The target is a branched-chain alpha-keto acid dehydrogenase from Sporomusaceae, or possibly one domain of it.

Target sequence: MGYLFVYGTLMRGCSNHSILEPYILSLRSAAVQGQIWYLPEGYPMLFAGNSQVYGELVQCCDEQEALSQLDELEEYYGHGHDNNFYERTLALATDLAGLTYNAWVYQCPADKEAVMKAQGILISSGDWRKFSTEFCK

Starting minibinder: QSALERISKLAKDPNFSALDLSEILRIILESEDIDPEEVAKLMVGSILDRMAKRLKRAAEQNPKLKKYIEAFEELGEFLN

This is the structural model for those sequences.
Amino acid sequence: MGYLFVYGTLMRGCSNHSILEPYILSLRSAAVQGQIWYLPEGYPMLFAGNSQVYGELVQCCDEQEALSQLDELEEYYGHGHDNNFYERTLALATDLAGLTYNAWVYQCPADKEAVMKAQGILISSGDWRKFSTEFCK
Amino acid sequence: QSALERISKLAKDPNFSALDLSEILRIILESEDIDPEEVAKLMVGSILDRMAKRLKRAAEQNPKLKKYIEAFEELGEFLN
Repeated sequence: MGYLFVYGTLMRGCSNHSILEPYILSLRSAAVQGQIWYLPEGYPMLFAGNSQVYGELVQCCDEQEALSQLDELEEYYGHGHDNNFYERTLALATDLAGLTYNAWVYQCPADKEAVMKAQGILISSGDWRKFSTEFCK
Repeated sequence: QSALERISKLAKDPNFSALDLSEILRIILESEDIDPEEVAKLMVGSILDRMAKRLKRAAEQNPKLKKYIEAFEELGEFLN
């Protein structure tokens, strides 16, 4: 069993949350260090940065199957693969109680940050739910 | 250059990547008069499938893209 950190369309009430529903053991608010940017595709991407990104920490049953579904959604083909749209890595997530967890997160591949930022819009609040009021309920 | 010529150039690049999918999507979104079938015909092999996947997810936010999904799925069925 393991942890995921989600900050965009996979969050509760957002358009892709149903992909995670079969695998959720627990879900609670959390944050990671970084930045999120709104992409032309209409969904966010996590980048390196010194700000807070607000999202949800998800404890999963059947972690490998959950990651297989998310890898498909996020177009992740393996660590460092040239065709990756998102990279999957471990990040330190902090819950509201201040407890920290190593959680899987999908983020911009390091070698593509400049190009992707040039096409996107910084979500300065670090909060997709606040930014995307139309697409998250 | 026309939108179709720009897309054709990207799709024919031997170093085609996930960034080229994003650029094609951007050209589609900024253009008014592209025939979705003509765009689909420019996509061959795995590029067709990869672009269809990206379109399906992006269409959640951009309804204009739904007619592109239809064109890509029809072409995928015809070629299979």

All the structures and outcomes here are computer predictions, and none has been tested experimentally.

Q: What does L25V do in the binder's second helix?

A: It ranks lower than the starting design. Leucine lies against the target's E41, and with valine the model cannot place the binder reliably. Valine is shorter and less comfortable in a helix, and either difference could matter.

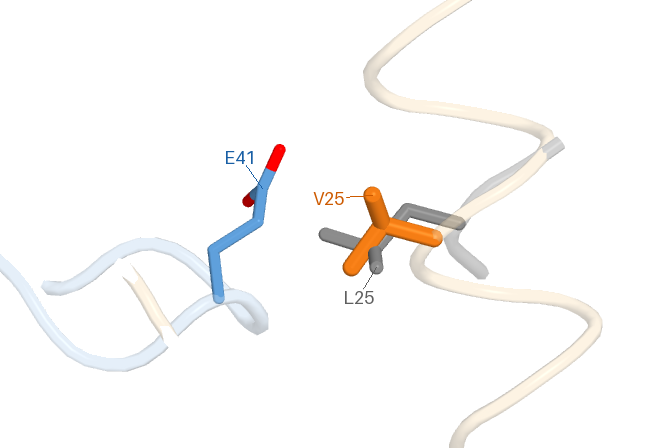
L25V is shown beside target E41, with the old side chain in gray, the new one in orange and the target in blue. Dashes in these pictures mark polar contacts in a single prediction; the text goes by what most predictions agree on, which may be fewer bonds.

Q: How does Q61D, in the fourth helix, fare?

A: It is predicted to weaken binding sharply. Glutamine rests on the target's G42 and F135, while the aspartate variant has no dependable placement. Aspartate both shortens the side chain and adds a charge, and this round cannot separate the two.

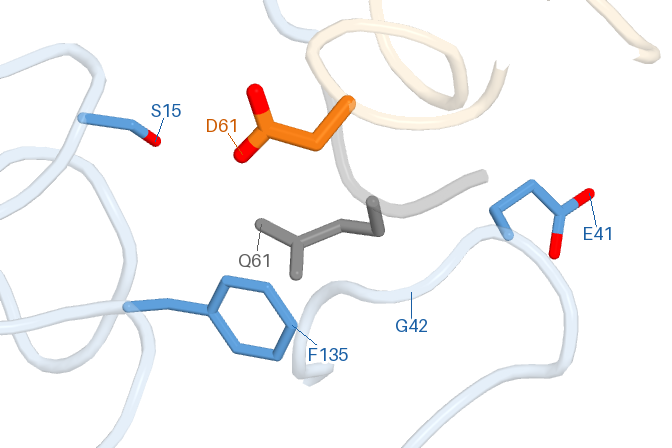
Q61D is overlaid on the earlier design's pose near target S15, E41, G42 and F135.

Q: And a positive charge there, with Q61K?

A: This ranks far lower too. Glutamine's fit against target G42 and F135 again gives way to an uncertain complex. Lysine may be too long for the site, or its amine may lack a suitable partner.

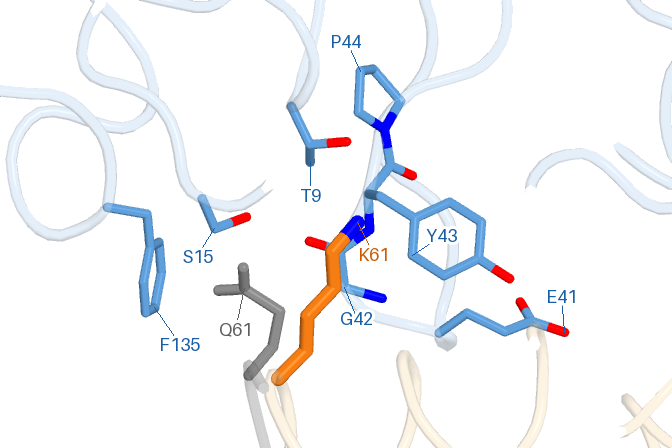
Q61K is overlaid on the earlier design's pose near target S15, G42, Y43 and F135.

Q: What follows from E60D, one position earlier?

A: The variant is inferior by the score. Glutamate donates no hydrogen bonds but accepts them well, and here it forms one with target S15. Aspartate keeps the charge, yet the binder's position becomes doubtful, perhaps because the shorter residue supports the helix less well.

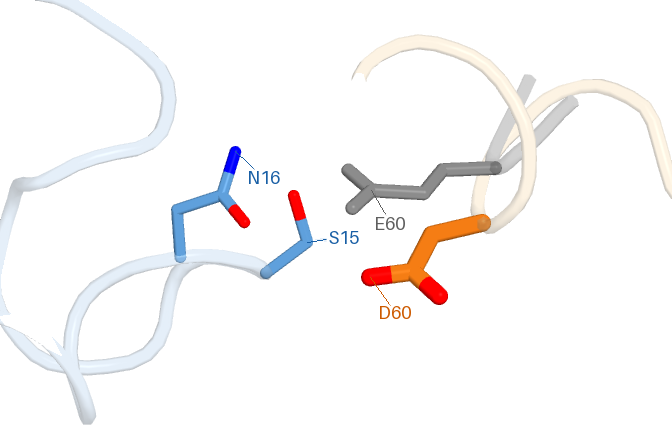
E60D appears with target S15 and N16.

Q: What about S22G, in the second helix?

A: It is predicted to be strongly deleterious. The serine hydrogen-bonds to target E41, and the glycine variant finds no trustworthy fit. Glycine has no hydroxyl to offer the carboxylate and tends to loosen helices, so both effects may contribute.

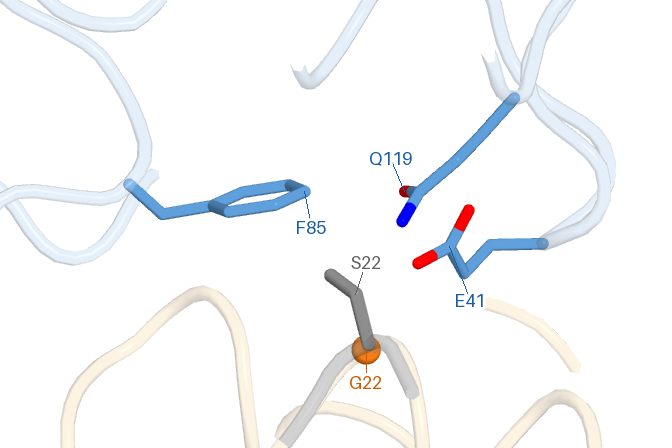
S22G appears with target E41, F85 and Q119.

Q: How does the fourth helix respond to R57Q?

A: The design ranks much lower. Arginine forms a salt bridge with target E74, hydrogen-bonds to T9 and the L73 backbone, and lies along Y43 and L73. With glutamine, the docking is unresolved. A shorter, neutral side chain probably cannot replace that combination of reach, charge and hydrogen bonding.

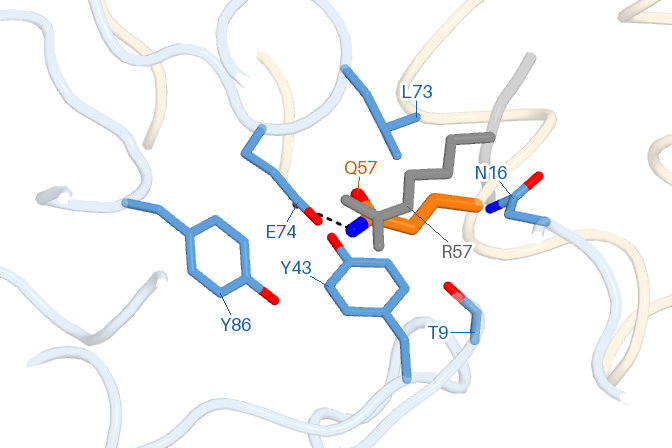
R57Q is shown among target T9, Y43, L73 and E74.

Q: What comes of A18Q in the second helix?

A: It is predicted to be neutral, so the starting sequence remains the working design. Glutamine touches target F85 just as alanine does. Elsewhere, binder R26 gains contact with target P40, while binder R50 stops resting on target N83. The longer side chain seems to be accommodated without adding anything useful.

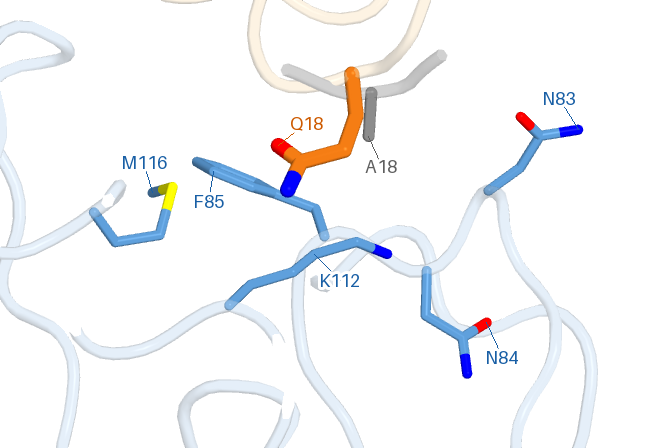
A18Q is shown near target N83, N84 and F85.

Q: Does I69L, in the fifth helix, make a difference?

A: It is superior by the score and becomes the working design. Neither residue contacts the target steadily. Binder R26 gains contact with target P40, while binder R50 loses its packing against target N83 and binder E60 its hydrogen bond to target S15.

The R26 and R50 shifts also accompany the neutral A18Q, so the contacts do not explain the gain. Leucine may simply suit the binder's own fold better.

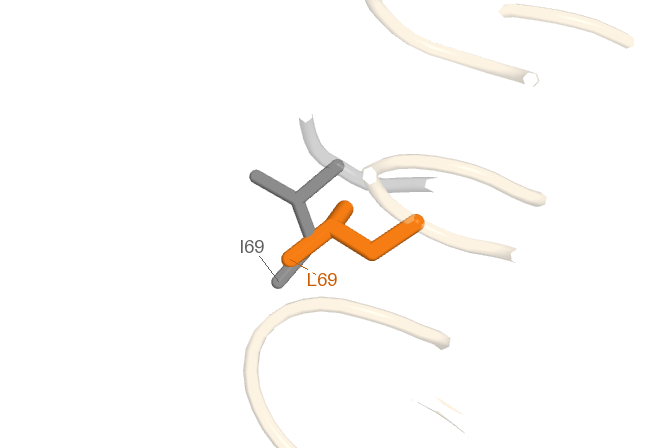
I69L is shown with no target residue close enough to draw.

Q: With L69 in place, what is the effect of A58K in the fourth helix?

A: Predicted binding weakens greatly. Alanine sits against target E41, and the lysine variant cannot be docked with any certainty. Although lysine and glutamate attract, there may be room here for little more than a methyl group.

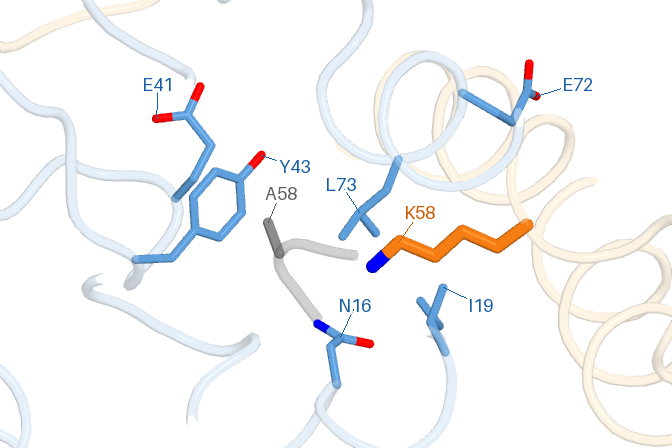
A58K is overlaid on the earlier design's pose near target E41, Y43, E72 and L73.

Q: How does E60S compare with the working design?

A: It is far inferior by the score. Glutamate now only grazes target N16 and F135, yet serine leaves the complex poorly defined. Such faint contacts hardly explain the loss. Both aspartate and serine favor helices less than glutamate does, which suggests a structural role.

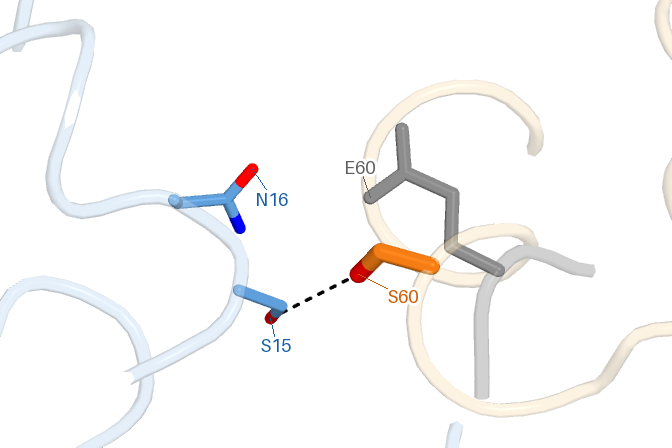
E60S appears beside target S15 and N16.

Q: What happens with L25M?

A: It ranks far below the working design. Methionine keeps leucine's contact with target E41, and binder E60 even gains a hydrogen bond to target N16, so the contacts leave the drop unexplained. Taken with valine, this suggests that leucine's particular shape matters more than hydrophobicity alone.

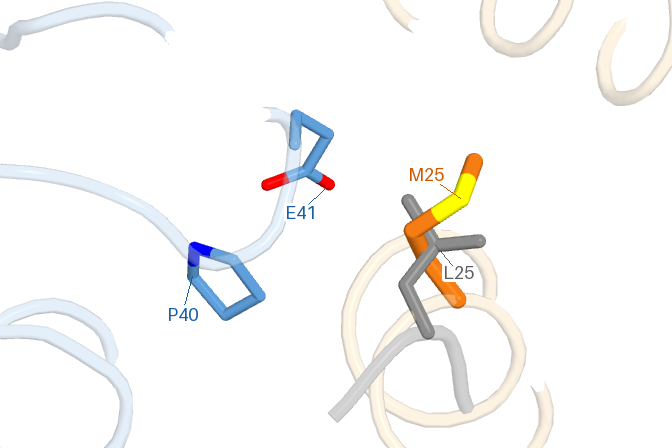
L25M appears beside target P40 and E41.

Q: One turn along the second helix, what does L29A do?

A: The substitution is predicted to be highly deleterious. Leucine covers target P40, and with alanine the binder's location is unclear. Proline's ring offers a nonpolar surface that a lone methyl group probably cannot reach.

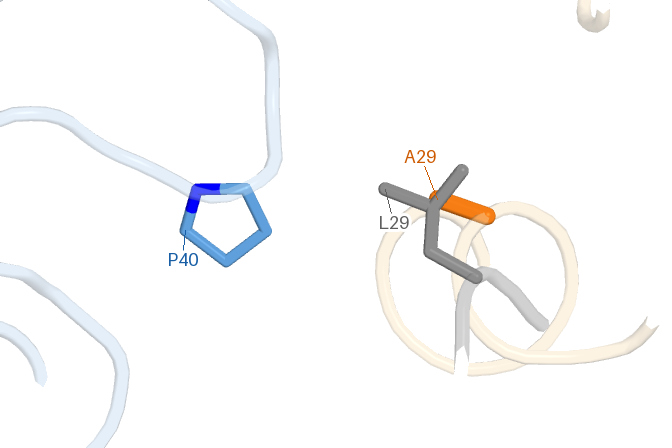
L29A is shown with target P40.

Q: How does position 61 take to Q61E?

A: This is predicted to strengthen binding, and E61 joins L69 in the working design. Glutamine, by this stage, hydrogen-bonds to the target's G42 backbone and touches G42 and F135. Glutamate retains only the packing against G42 and forms a hydrogen bond with target S15. Binder E23 also switches to its backbone for hydrogen bonding to target Q119.

A carboxylate at glutamine's length seems well placed for S15. Aspartate may fall short, and lysine cannot accept such a bond, though both were tried before I69L.

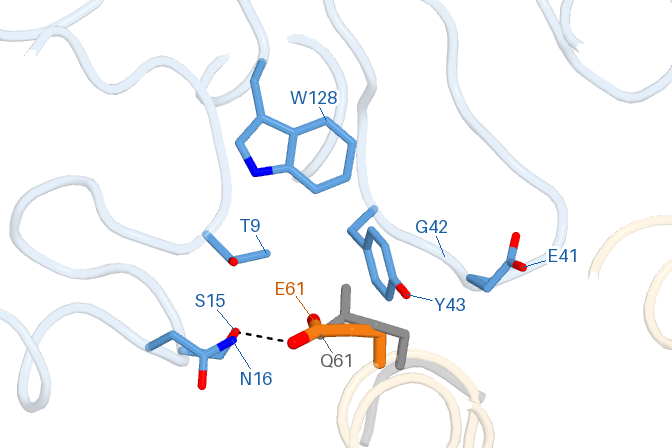
Q61E is shown near target T9, S15, N16 and G42.

Q: What is the result of A58V?

A: The variant ranks much lower. Alanine's close approach to target E41 is replaced by an unreliable model of the complex. Since lysine and the far smaller valine both fare badly, limited space is a plausible common cause.

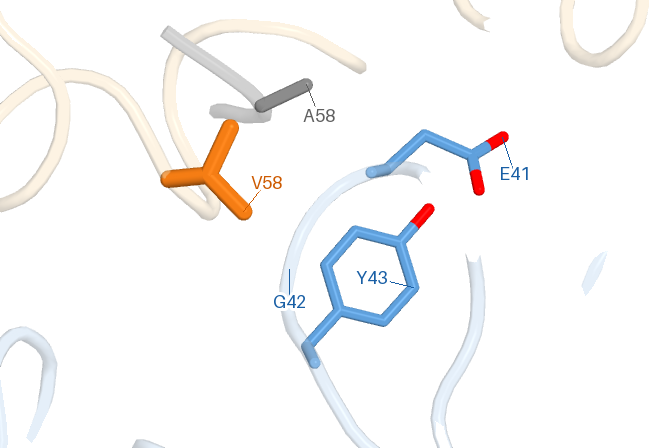
A58V appears with target E41, G42 and Y43.

Q: Where does R57K rank?

A: Far below the working design. Lysine preserves the salt bridge to target E74 and the contacts with Y43 and L73, but loses the hydrogen bond to T9. Binder E23 loses its backbone bond to target Q119, and binder R26 leaves target P40 and Q119. New contacts from binder R50 to target N83 and binder K53 to target E72 do not compensate.

Charge alone thus appears insufficient. Arginine's broad guanidinium group can probably serve T9 and E74 together in a way that neither lysine nor glutamine can.

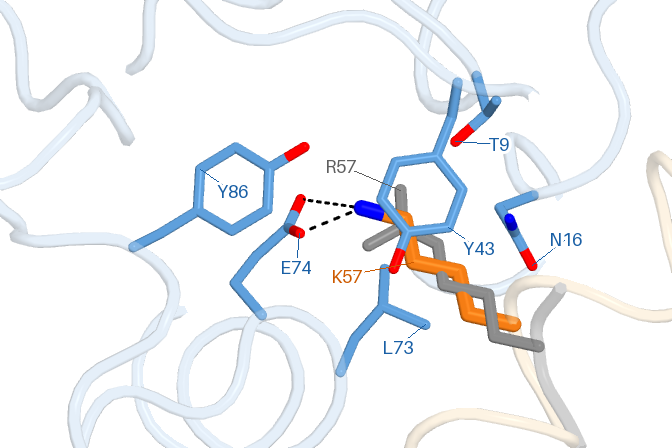
R57K is shown among target T9, Y43, L73 and E74.

Q: What does L25H bring?

A: It is predicted to weaken binding substantially. Leucine's contact with target E41 is exchanged for an ill-defined arrangement, even though histidine could in principle hydrogen-bond to a glutamate. Valine, methionine and histidine all rank below leucine, which points to a closely fitted site.

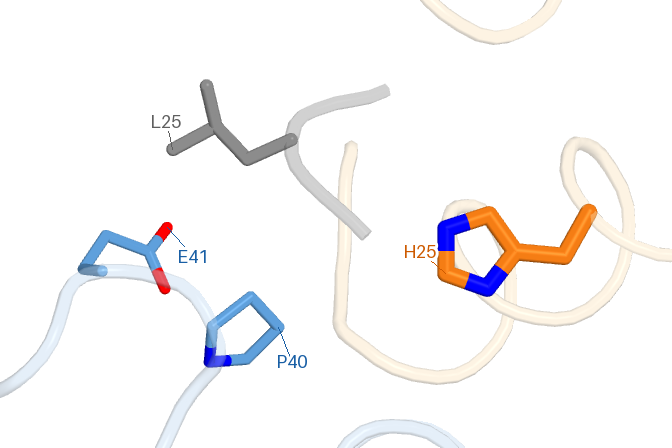
L25H is overlaid on the earlier design's pose beside target P40 and E41.

Q: How does L19Q, in the second helix, turn out?

A: It is predicted to be beneficial and is carried into the working design. Glutamine keeps leucine's contacts with target K112, V115 and M116 and adds a hydrogen bond to the target's N84 backbone. Its own backbone bonds to target Q119, while binder E23 loses its backbone bond to that residue. The site seems to suit a side chain with a stem for packing and a polar tip.

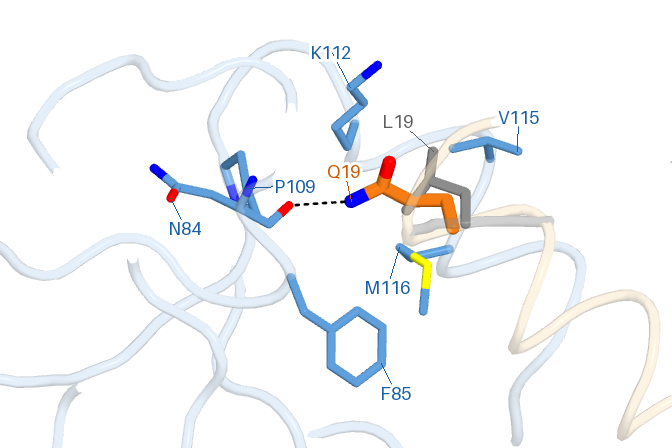
L19Q is shown near target N84, K112, V115 and M116.

Q: And A18L, next door?

A: It proves much inferior by the score. Alanine touches target F85, but with leucine no convincing complex emerges. Size alone is an unlikely cause, since glutamine is tolerated here in the starting design. Leucine's branched, nonpolar end may fit poorly, or the intervening substitutions may have changed the available room.

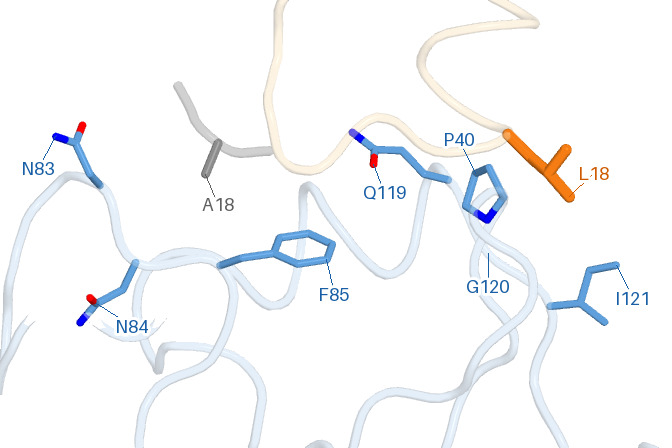
A18L is overlaid on the earlier design's pose near target N83, N84, F85 and Q119.

The best design overall combines I69L, Q61E and L19Q. It ranks far higher than the start, and its interface is predicted with confidence.

Final sequence: QSALERISKLAKDPNFSAQDLSEILRIILESEDIDPEEVAKLMVGSILDRMAKRLKRAAEENPKLKKYLEAFEELGEFLN

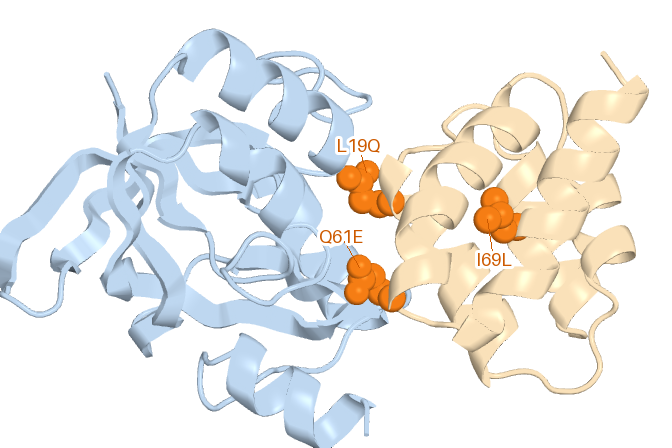
The final complex is shown with the target in pale blue, the binder in pale orange and the side chains that differ from the start as orange spheres.

What this target wants, according to the predictions, is a close fit from the binder's second and fourth helices. Around target E41, they favor serine at binder position 22 for hydrogen bonding, leucine at 25 for shape and alanine at 58 for its small size. Binder L29 covers neighboring target P40, and a small alanine at 18 is enough against target F85.

Along the target's acidic stretch, the predictions favor arginine at 57, linking target E74 with T9. Binder K53 forms a salt bridge with target E72, and binder R54 with target E41 and E75, though neither position was varied. Hydrogen-bonding side chains of the right length are favored at 61, where glutamate reaches target S15, and at 19, where glutamine reaches the target's N84 backbone while keeping its packing. Glutamate at 60 and leucine at 69 are also preferred, possibly for the binder's own structure.

The predictions argue against extra bulk at 58, glycine at 22, leucine at 18, shorter side chains at 29, 60 or 61, and lysine at 61. They also discourage seemingly conservative swaps at 25 and 57, where keeping the hydrophobicity or the charge is not enough.